Antibody Fv design against a KTSC domain-containing protein from Alphaproteobacteria

The target sequence: MKKTLFAVFALSLVAFDAHAISRHDIAGMSCSHVQGIVRAEGAAILRYPSPRNPSLTLYDRFVAHGGYCQIDEEAVAFFVPTADTASCAVLKCQPRIFQPFGDD

The starting Fv, with heavy and light chains each numbered sequentially: VH: EVQLVQSGGGLVKPGGSLRLSCAASGITLSSYRMSWVRQAPGKGLEWVSVIRSSGSTKYADSVKGRFTISRDNSKNTLYLQMNSLRAEDTAVYYCARPPTRYVSSDNLGYWGQGTLVTVSS VL: DIQMTQSPSSLSASVGDRVTITCRASQSIGAYLNWYQQKPGKAPKLLIYAASLLQSGVPSRFSGSGSETEFTLTISSLHPDDFATYYCQQSDSGPPTTFGQGTKVEIK

This is the structural model for those sequences.
Amino acid sequence: MKKTLFAVFALSLVAFDAHAISRHDIAGMSCSHVQGIVRAEGAAILRYPSPRNPSLTLYDRFVAHGGYCQIDEEAVAFFVPTADTASCAVLKCQPRIFQPFGDD
Amino acid sequence: EVQLVQSGGGLVKPGGSLRLSCAASGITLSSYRMSWVRQAPGKGLEWVSVIRSSGSTKYADSVKGRFTISRDNSKNTLYLQMNSLRAEDTAVYYCARPPTRYVSSDNLGYWGQGTLVTVSS
Amino acid sequence: DIQMTQSPSSLSASVGDRVTITCRASQSIGAYLNWYQQKPGKAPKLLIYAASLLQSGVPSRFSGSGSETEFTLTISSLHPDDFATYYCQQSDSGPPTTFGQGTKVEIK
């Protein structure tokens, strides 16, 4: 009975890990704290005030590395505001054919 | 495993020519922004040239008109053709690329082993 | 062209010391700054990119900070393997990218 309950609980935890994603309001966090969250969790939703309009909350999915991106995507640097810097670097998945303006 | 294996260095007289090669494995070279960076003996790093995935190229002013960066996609190999060589071109030459194919900057995550070019009479 | 000036040019330190190296850009480069380590006879190794992102496989005792014109590389507790020359590089708008002159970290 106890062994059966452990097996069911363990299988339930494994089954849910693939789809869980945490959401974090980062305006009050340091850059190192934000980066630590993303690194520890693999992927996270970060919510932050828009630099141009601070009353607007922006959000997106950020990743620890390219392994959390689709096969046709790459992890690229993106900058979010945090308590200690306006330019905290995090990684965001982008399509491999995407070229930002100004590359040439 | 990604490797950049360089060849083609050596001793050459002023005014001479030399072609450096950088053979890639583990990646499709033409998908990456590929760079040449050089280092004179006892000196710091100096960017030389880049070829983008689009095929567009750029050069440092010190080598413009004398050096040509190119690639051969069938051989998965990057080249630097160096003409009208000067003593000031004496350096270890490195090929390098970013960790990812998306490039908004030149963060050089992978480097070849370096090839010495000596320009001397 | 954007000039990158590192400070100091060299330093002597002991194993376990905290080491800080600074890099100044002649104009704002946002956070488009990279740090490299180079040992004699070896190719440079990328440590930090985008001012503060740690490259895969780089020990967590390395960290980077700064934006606009002032940047630092910190080694929180120096290891014997960390005696090397360190270079910053601006990569703001593509070529020409420029490197700092280097900082040599020597054993005391």
């Amino acid at each position: 009975m106890k062994k059966t309950l452990f097996a069911v609980f363990a299988l339930s935890l494994v089954a849910f890990d693939a789809h869980a994603i945490s959401r974090h309001d980062i305006a009050g966090m340091s850059c190192s704290h934000v980066q630590g969250i993303v690194r520890a969790e693999g992927a996270a939703i970060l919510r932050y005030p828009s630099p141009r309009n601070p009353s607007l909350t922006l959000y997106d999915r950020f990743v620890a590395h390219g392994g959390y991106c689709q096969i046709d995507e790459e992890a690229v640097a993106f900058f979010v505001p945090t308590a200690d810097t306006a330019s905290c670097a995090v990684l965001k998945c982008q399509p491999r054919i995407f070229q930002p303006f100004g590359d040439d | 495993e990604v490797q950049l294996v360089q060849s083609g260095g050596g001793l050459v007289k002023p005014g001479g020519s030399l072609r450096l090669s950088c053979a890639a494995s583990g990646i499709t070279l033409s998908s990456y922004r590929m760079s040449w960076v050089r280092q004179a003996p006892g000196k710091g790093l100096e960017w030389v040239s880049v070829i983008r995935s689009s095929g567009s190229t750029k050069y440092a002013d010190s080598v413009k008109g004398r050096f040509t960066i190119s690639r051969d996609n069938s051989k998965n190999t990057l080249y630097l053709q160096m003409n009208s060589l000067r003593a000031e071109d004496t350096a270890v030459y490195y090929c390098a690329r970013p960790p990812t194919r998306y490039v908004s900057s030149d963060n050089l995550g992978y480097w070849g082993q370096g090839t010495l070019v000596t320009v001397s009479s | 062209d954007i000039q990158m000036t590192q400070s100091p040019s060299s330093l002597s330190a002991s194993v376990g010391d905290r080491v800080t190296i600074t890099c100044r850009a002649s104009q704002s480069i946002g956070a488009y700054l990279n740090w490299y380590q180079q040992k004699p006879g070896k190719a440079p190794k990328l440590l930090i990119y985008a001012a503060s992102l740690l490259q895969s496989g780089v020990p967590s005792r390395f960290s980077g900070s700064g934006s606009e014109t002032e940047f630092t590389l910190t080694i929180s507790s120096l290891h014997p393997d960390d005696f090397a020359t360190y270079y910053c590089q601006q990569s703001d708008s593509g070529p020409p990218t420029t490197f700092g002159q280097g900082t040599k970290v020597e054993i005391k």

However plausible they look, all the structures and binding effects here are computed, not measured.

Trial 1. A note on heavy Ser56→Asn with light Leu53→Ile: predicted binding goes down. In the starting design, heavy Ser56 in CDR-H2 hydrogen-bonds to the target's Asp104, and light Leu53 in CDR-L2 rests on the target's Ala89 and Leu91. Both changes look mild, but isoleucine branches closer to the backbone and may fit that strand less well. The variant has no reliable modelled placement, so we cannot tell which change matters. The starting design remains the parent sequence.

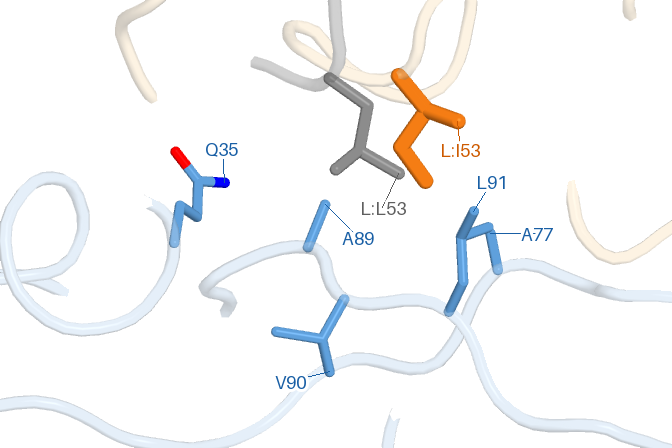
Light Leu53→Ile, with the old side chain in gray, the new one in orange, and target residues including Ala89 and Leu91 in blue. Only one of the repeated predictions is pictured each time, with dashes for its possible hydrogen bonds; a bond that most other predictions lack is treated as absent in the text.

Trial 2. Here's my read on heavy Arg52→Tyr with heavy Arg101→Thr: probably no real difference in predicted affinity. Heavy Arg52 forms a salt bridge with the target's Asp104 and a hydrogen bond to its Asp103 backbone, whereas tyrosine only grazes Asp104. Heavy Arg101, in CDR-H3, pairs with the target's Glu74 but also lies against its Arg96, a like charge. The binder shifts, and threonine just brushes the target's Ala75 and Val76. Relief from repulsion may offset the lost salt bridges. We keep the parent sequence.

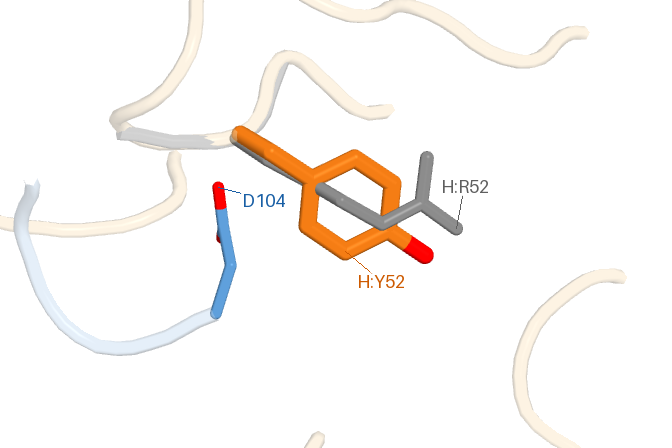
Heavy Arg52→Tyr near the target's Asp104, with the old binder laid onto the new pose.

Trial 3. With heavy Ser54→Tyr, Arg101→Glu and Ser104→Tyr, the binder likely ranks below the parent sequence in predicted binding. Heavy Ser54 hardly reaches the target's Asp104, and heavy Ser104 has no lasting contact. Glutamate at heavy 101 could complement the target's Arg96, but it would also face the negative Glu74. With two bulky rings added as well and no trustworthy pose, the cause stays open. None of this is kept.

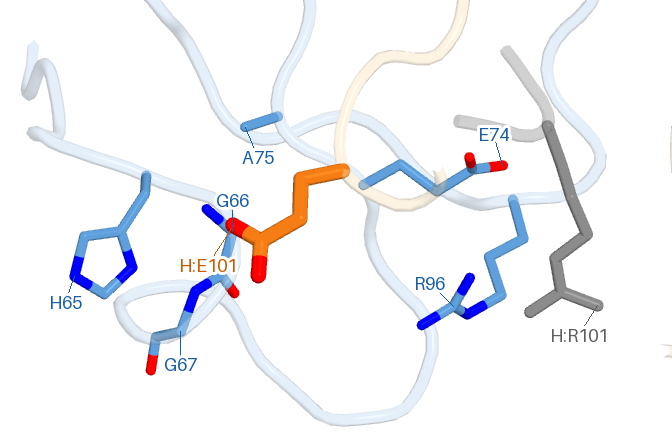
Heavy Arg101→Glu, laid onto the parent's pose, near the target's Glu74, Ala75 and Arg96.

Trial 4. With heavy Arg101→Thr and Tyr102→Arg, the binder is expected to bind much more tightly. Heavy Thr101 keeps the backbone hydrogen bond to the target's Glu74 and replaces the salt bridge with another hydrogen bond. It also packs against the target's Ile97 and bonds to that residue's backbone, and the like-charge contact with Arg96 is gone.

Next door, heavy Tyr102 lies on the target's Val76, Phe98 and Pro100. Arginine instead runs along Val76, Gln94, Pro95 and Ile97, bonding to the Pro95 backbone while keeping its own backbone bond to Glu74. Elsewhere, heavy Ser53 gains a backbone bond to the target's Gln99, and heavy Arg33 loses its bond to the target's Asp103 backbone. Threonine brought no net gain in trial 2, so I infer that its benefit depends on its partners. This pair becomes the parent sequence.

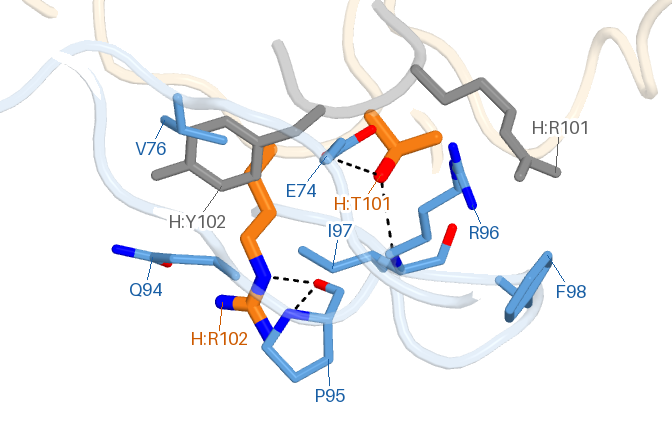
Heavy Arg101→Thr and Tyr102→Arg beside the target's Glu74, Val76, Pro95, Arg96 and Ile97.

Trial 5. Put simply, heavy Ser31→Asn with heavy Thr101→Gly makes this binder stick less tightly in the model. In CDR-H1, asparagine packs on the target's Phe98, which serine only skims. But glycine has neither threonine's hydroxyl nor its methyl, and the contacts from heavy 101 to the target's Glu74 and Ile97 disappear. The binder shifts, and heavy Arg102 trades its backbone bond to Glu74 for a salt bridge. That seems a poor exchange, and the parent sequence stands.

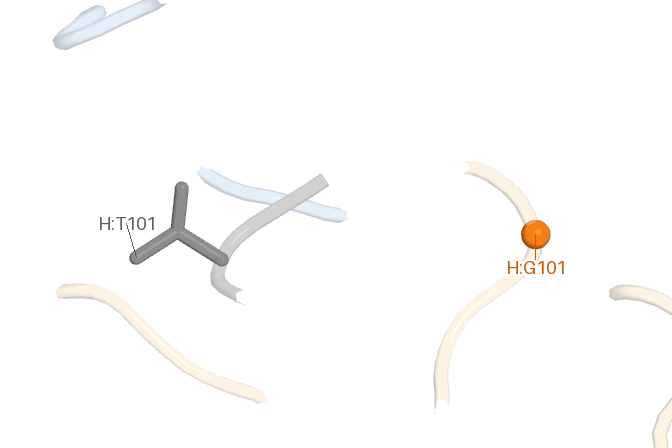
Heavy Thr101→Gly, with the old binder laid onto the new pose and no target residue near enough to draw.

Trial 6. Consider heavy Arg33→Val with heavy Arg102→Tyr, which worsens predicted binding sharply. Valine cannot make heavy Arg33's salt bridge to the target's Asp104. Tyrosine, back at heavy 102, packs and hydrogen-bonds at the target's Glu74 but gives up arginine's reach along Val76, Gln94, Pro95 and Ile97. The pose moves, and heavy Thr101 loses its backbone bond to Glu74. This fits the idea that Thr101 and Arg102 work together, though the lost salt bridge may also count. We discard both changes.

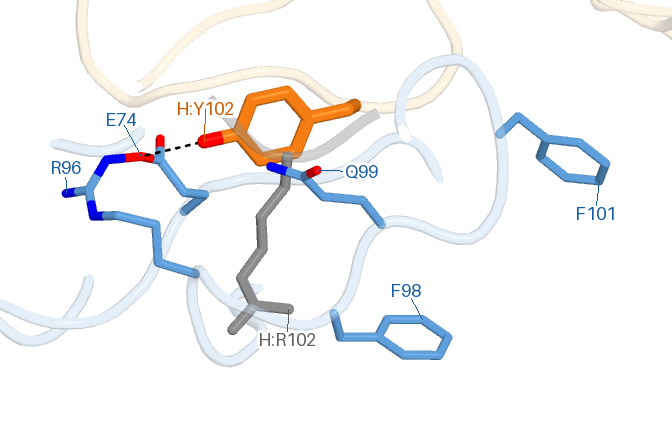
Heavy Arg102→Tyr near the target's Glu74, Arg96 and Phe98, with the old binder laid onto the new pose.

Trial 7. A note on light Ala31→Val, Ala50→Ser and Ser52→Gly: predicted binding goes down a long way. The two alanines, in CDR-L1 and CDR-L2, pack against the target's Phe79, and light Ser52 hydrogen-bonds to Gln35 on a target helix. Valine may crowd the ring, serine puts a polar group against it, and glycine has no hydroxyl to offer Gln35. No dependable pose emerges to test these guesses, and the parent sequence is unchanged.

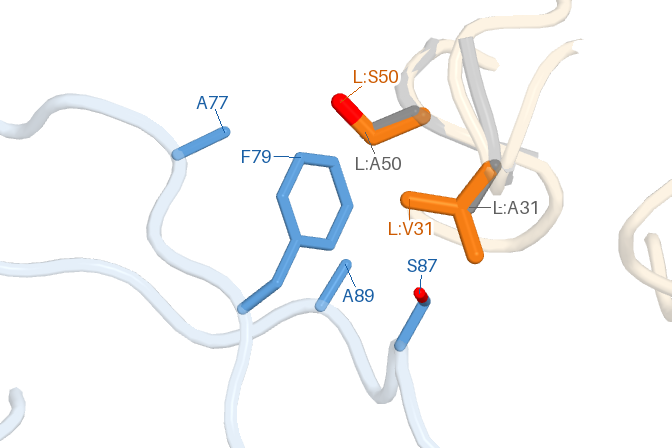
Light Ala31→Val and Ala50→Ser, laid onto the parent's pose, around the target's Phe79.

Trial 8. Here's my read on heavy Ser31→Gly, heavy Arg102→Pro and light Tyr49→Ile: probably a large loss in predicted affinity. Heavy Ser31 contributes little contact, but light Tyr49, a framework residue, packs on the target's Leu91. Proline at heavy 102 lacks both arginine's reach and a backbone NH, so it could disrupt the bonding to the target's Glu74 and Pro95. The model cannot place this variant with confidence, and we set it aside.

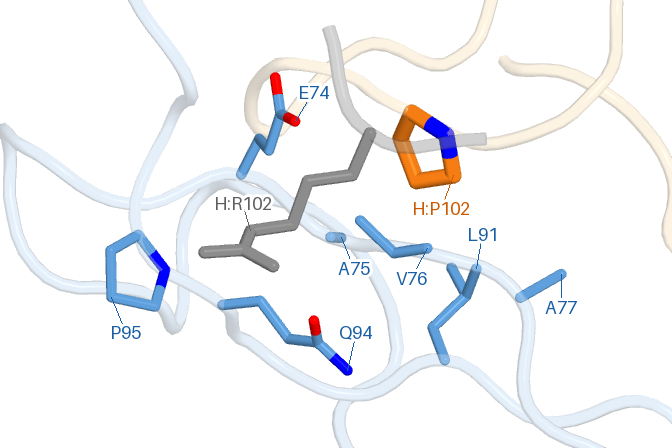
Heavy Arg102→Pro, laid onto the parent's pose, near the target's Glu74, Val76, Gln94 and Pro95.

Trial 9. With heavy Ser104→Tyr, light Ala31→Tyr and light Ser52→Phe, the binder likely ranks far below the parent sequence in predicted binding. In the current parent, heavy Ser104 sits against the target's Ala77 and bonds to its backbone. Light Ala31 meets the target's Phe79, and light Ser52 its Gln35. Three small residues in close contact become aromatic rings, so crowding is plausible, although no reliable pose confirms it. The parent sequence stays.

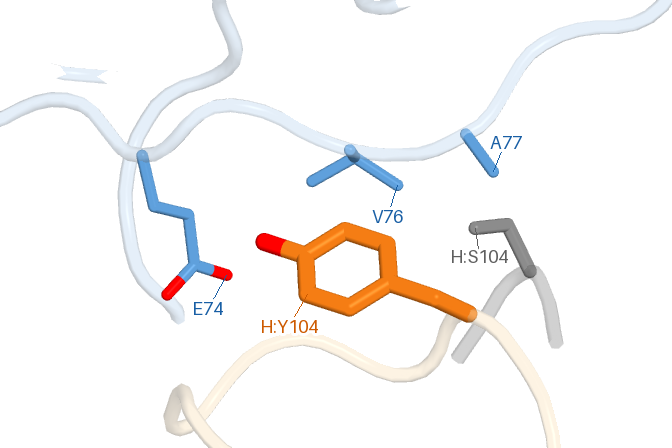
Heavy Ser104→Tyr, laid onto the parent's pose, near the target's Glu74, Val76 and Ala77.

Trial 10. With heavy Arg52→Asp, heavy Arg102→Leu and light Leu53→Phe, the binder is expected to bind much less tightly. Aspartate puts a negative charge where heavy Arg52 pairs with the target's Asp104. Leucine's side chain cannot hydrogen-bond to the target's Pro95 backbone, and phenylalanine asks for more room over its Ala89 and Leu91. The placement is again uncertain, so any of the three could be responsible. None is carried forward.

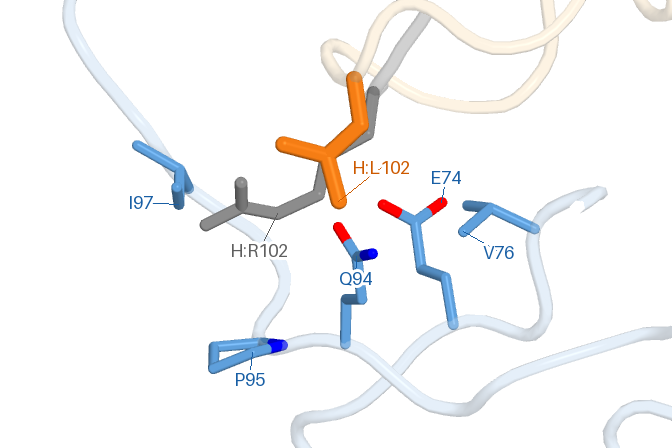
Heavy Arg102→Leu beside the target's Glu74, Val76, Gln94, Pro95 and Ile97.

Trial 11. Put simply, heavy Ser31→Phe, Ser54→Tyr and Thr101→Tyr make this binder stick far less tightly in the model. Heavy Phe31 packs on the target's Phe98, and heavy Tyr54 bonds to its Gln99 where serine bonds to Asp104. Heavy Tyr101, however, finds no stable contact. As in trial 5, the pose shifts and heavy Arg102 swaps its backbone bond to the target's Glu74 for a salt bridge. New contacts nearby apparently do not make up for losing threonine's network. We keep the parent sequence.

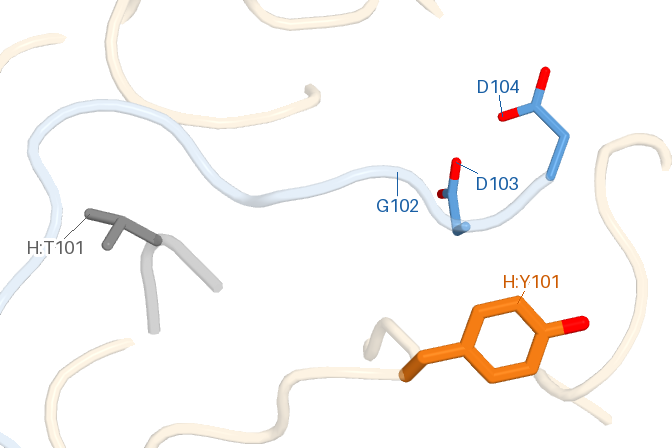
Heavy Thr101→Tyr near the target's Gly102, Asp103 and Asp104, with the old binder laid onto the new pose.

Trial 12. Consider light Ala31→Gly, which improves predicted binding. Alanine packs on the target's Phe79, while glycine only grazes Phe79 and Ser87, so the local contacts do not explain the gain. Farther off, light Tyr49 now packs on the target's Ala77, and heavy Ser31 bonds to the target's Ile97 backbone. CDR-H2 gives up some contacts with the target's Gln99 and Asp104. Perhaps removing the methyl lets the Fv settle better, which would fit the losses in the trials with valine and tyrosine here. This single change enters the parent sequence.

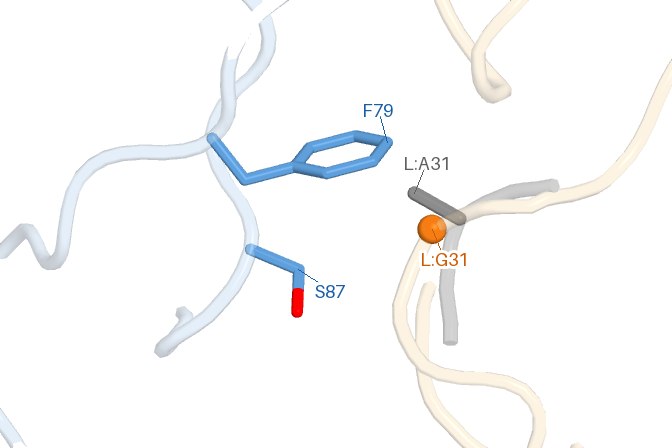
Light Ala31→Gly next to the target's Phe79 and Ser87.

Trial 13. A note on heavy Ser105→Thr, heavy Asp106→Asn and light Tyr32→Met: predicted binding goes down. Methionine packs on the target's Phe79, as tyrosine does. Heavy Ser105 has no steady contact, and threonine just reaches the target's Ala77. Neither residue at heavy 106 engages the target consistently. The binder adopts a different pose, perhaps because CDR-H3 changes shape, but these contacts give no clear cause. The parent sequence stands.

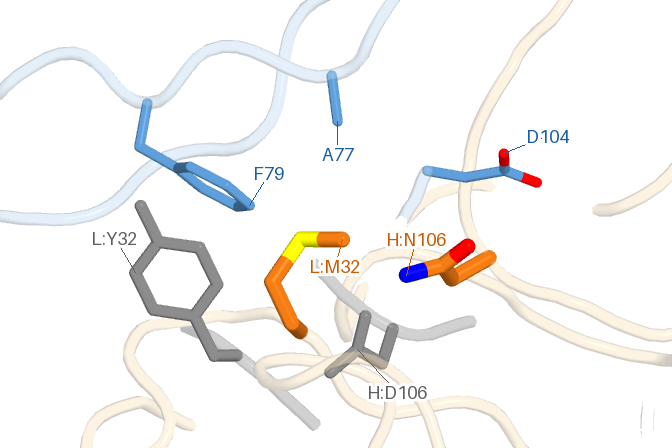
Light Tyr32→Met and heavy Asp106→Asn, with the target's Ala77, Phe79 and Asp104.

Trial 14. Here's my read on heavy Pro98→Ala, heavy Ser105→Thr and light Tyr32→Met: probably a loss in predicted affinity. Light Met32 again meets the target's Phe79. Heavy Thr105 now packs on the target's Leu91 and makes a backbone-to-backbone bond with its Ala75. But the pose shifts, heavy Thr100 and Thr101 lose contacts with the target's Glu74, and heavy Ser31 loses its bond to the target's Ile97. Heavy 98 makes no steady contact either way, though proline may brace the loop. We drop this variant.

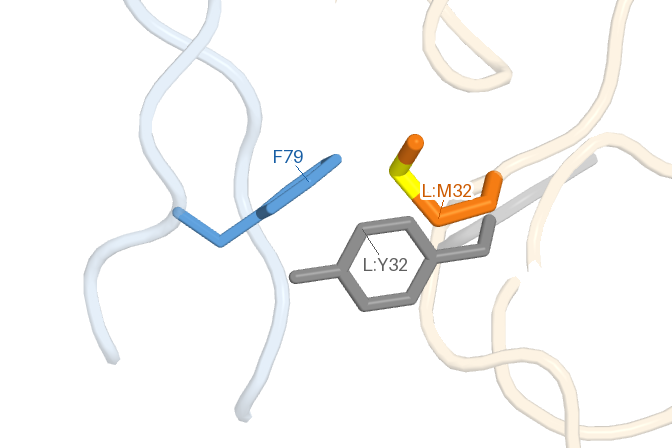
Light Tyr32→Met against the target's Phe79.

Trial 15. With heavy Ser105→Thr, light Tyr32→Met and light Ser91→Gly, the binder likely ranks above the parent sequence in predicted binding. This time heavy Thr105 joins light Met32 on the target's Phe79, giving the ring a nonpolar partner from each chain. Heavy Thr100 adds packing on the target's Val76, heavy Arg102 packs on its Glu74, and light Glu68 bonds to its Ser87. Light 91, in CDR-L3, has no steady target contact before or after, but glycine may make room for the other two. Those two also appear in trials 13 and 14, each time with a different third change, so the credit belongs to the combination. All three enter the parent sequence.

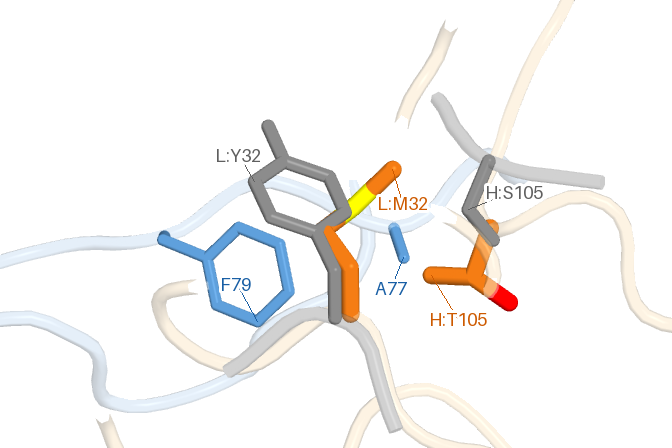
Light Tyr32→Met and heavy Ser105→Thr near the target's Ala77 and Phe79.

Trial 16. With heavy Ser54→Gly and light Ser52→Val, the binder is expected to bind much less tightly. Heavy Ser54 has no steady contact in this parent, and glycine only skims the target's tail, from Phe101 to Asp104. Valine cannot make light Ser52's hydrogen bond to the target's Gln35. CDR-H2 gains contacts with that tail, but three more bonds go: heavy Ser31 to the target's Gln99, heavy Ser104 to its Ala77, and light Ser67 to its Thr85. The tail seems a poor substitute for them, and the parent sequence stays.

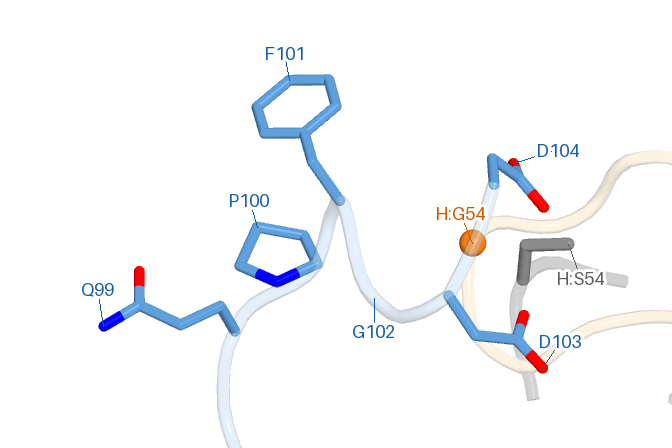
Heavy Ser54→Gly beside the target's residues Gln99 through Asp104.

The best design overall comes from trial 15. It carries heavy Arg101→Thr, Tyr102→Arg and Ser105→Thr, with light Ala31→Gly, Tyr32→Met and Ser91→Gly. It is predicted to bind far better than the starting design, with a confidently modelled interface.

Its sequence: VH: EVQLVQSGGGLVKPGGSLRLSCAASGITLSSYRMSWVRQAPGKGLEWVSVIRSSGSTKYADSVKGRFTISRDNSKNTLYLQMNSLRAEDTAVYYCARPPTTRVSTDNLGYWGQGTLVTVSS VL: DIQMTQSPSSLSASVGDRVTITCRASQSIGGMLNWYQQKPGKAPKLLIYAASLLQSGVPSRFSGSGSETEFTLTISSLHPDDFATYYCQQGDSGPPTTFGQGTKVEIK

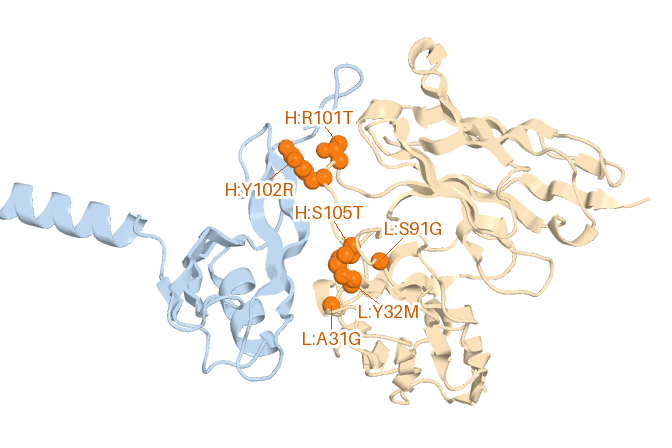
The whole final complex, with the target in pale blue, the binder in pale orange, and side chains that differ from the start as orange spheres.

So what does this target want? The predictions favor a CDR-H3 that links the target's Glu74 to its Pro95 and Ile97 through hydrogen bonds, many involving backbone. That suggests a small, hydroxyl-bearing threonine at heavy 101 together with a long, hydrogen-bonding arginine at heavy 102. Around them, heavy Thr100 packs on the target's Glu74 and Val76, and small serines at heavy 31 and 104 bond to the target's backbone.

On the target's Phe79, the predictions favor modest nonpolar contacts from heavy Thr105, light Met32 and light Ala50, with glycines at light 31 and 91. Light Tyr49 and Leu53 supply hydrophobic cover for the target's Leu91, with Leu53 also on Ala89. Polar side chains at light Ser52, Ser67 and Glu68 bond to the target's Gln35, Thr85 and Ser87, respectively.

The predictions argue against bulk at light 31 or heavy 104, against removing the hydroxyl at light 52, and against breaking up the heavy Thr101 and Arg102 pair, although these warnings come from changes made in groups. They also give little reason to chase the target's acidic tail, which the final design does not steadily engage.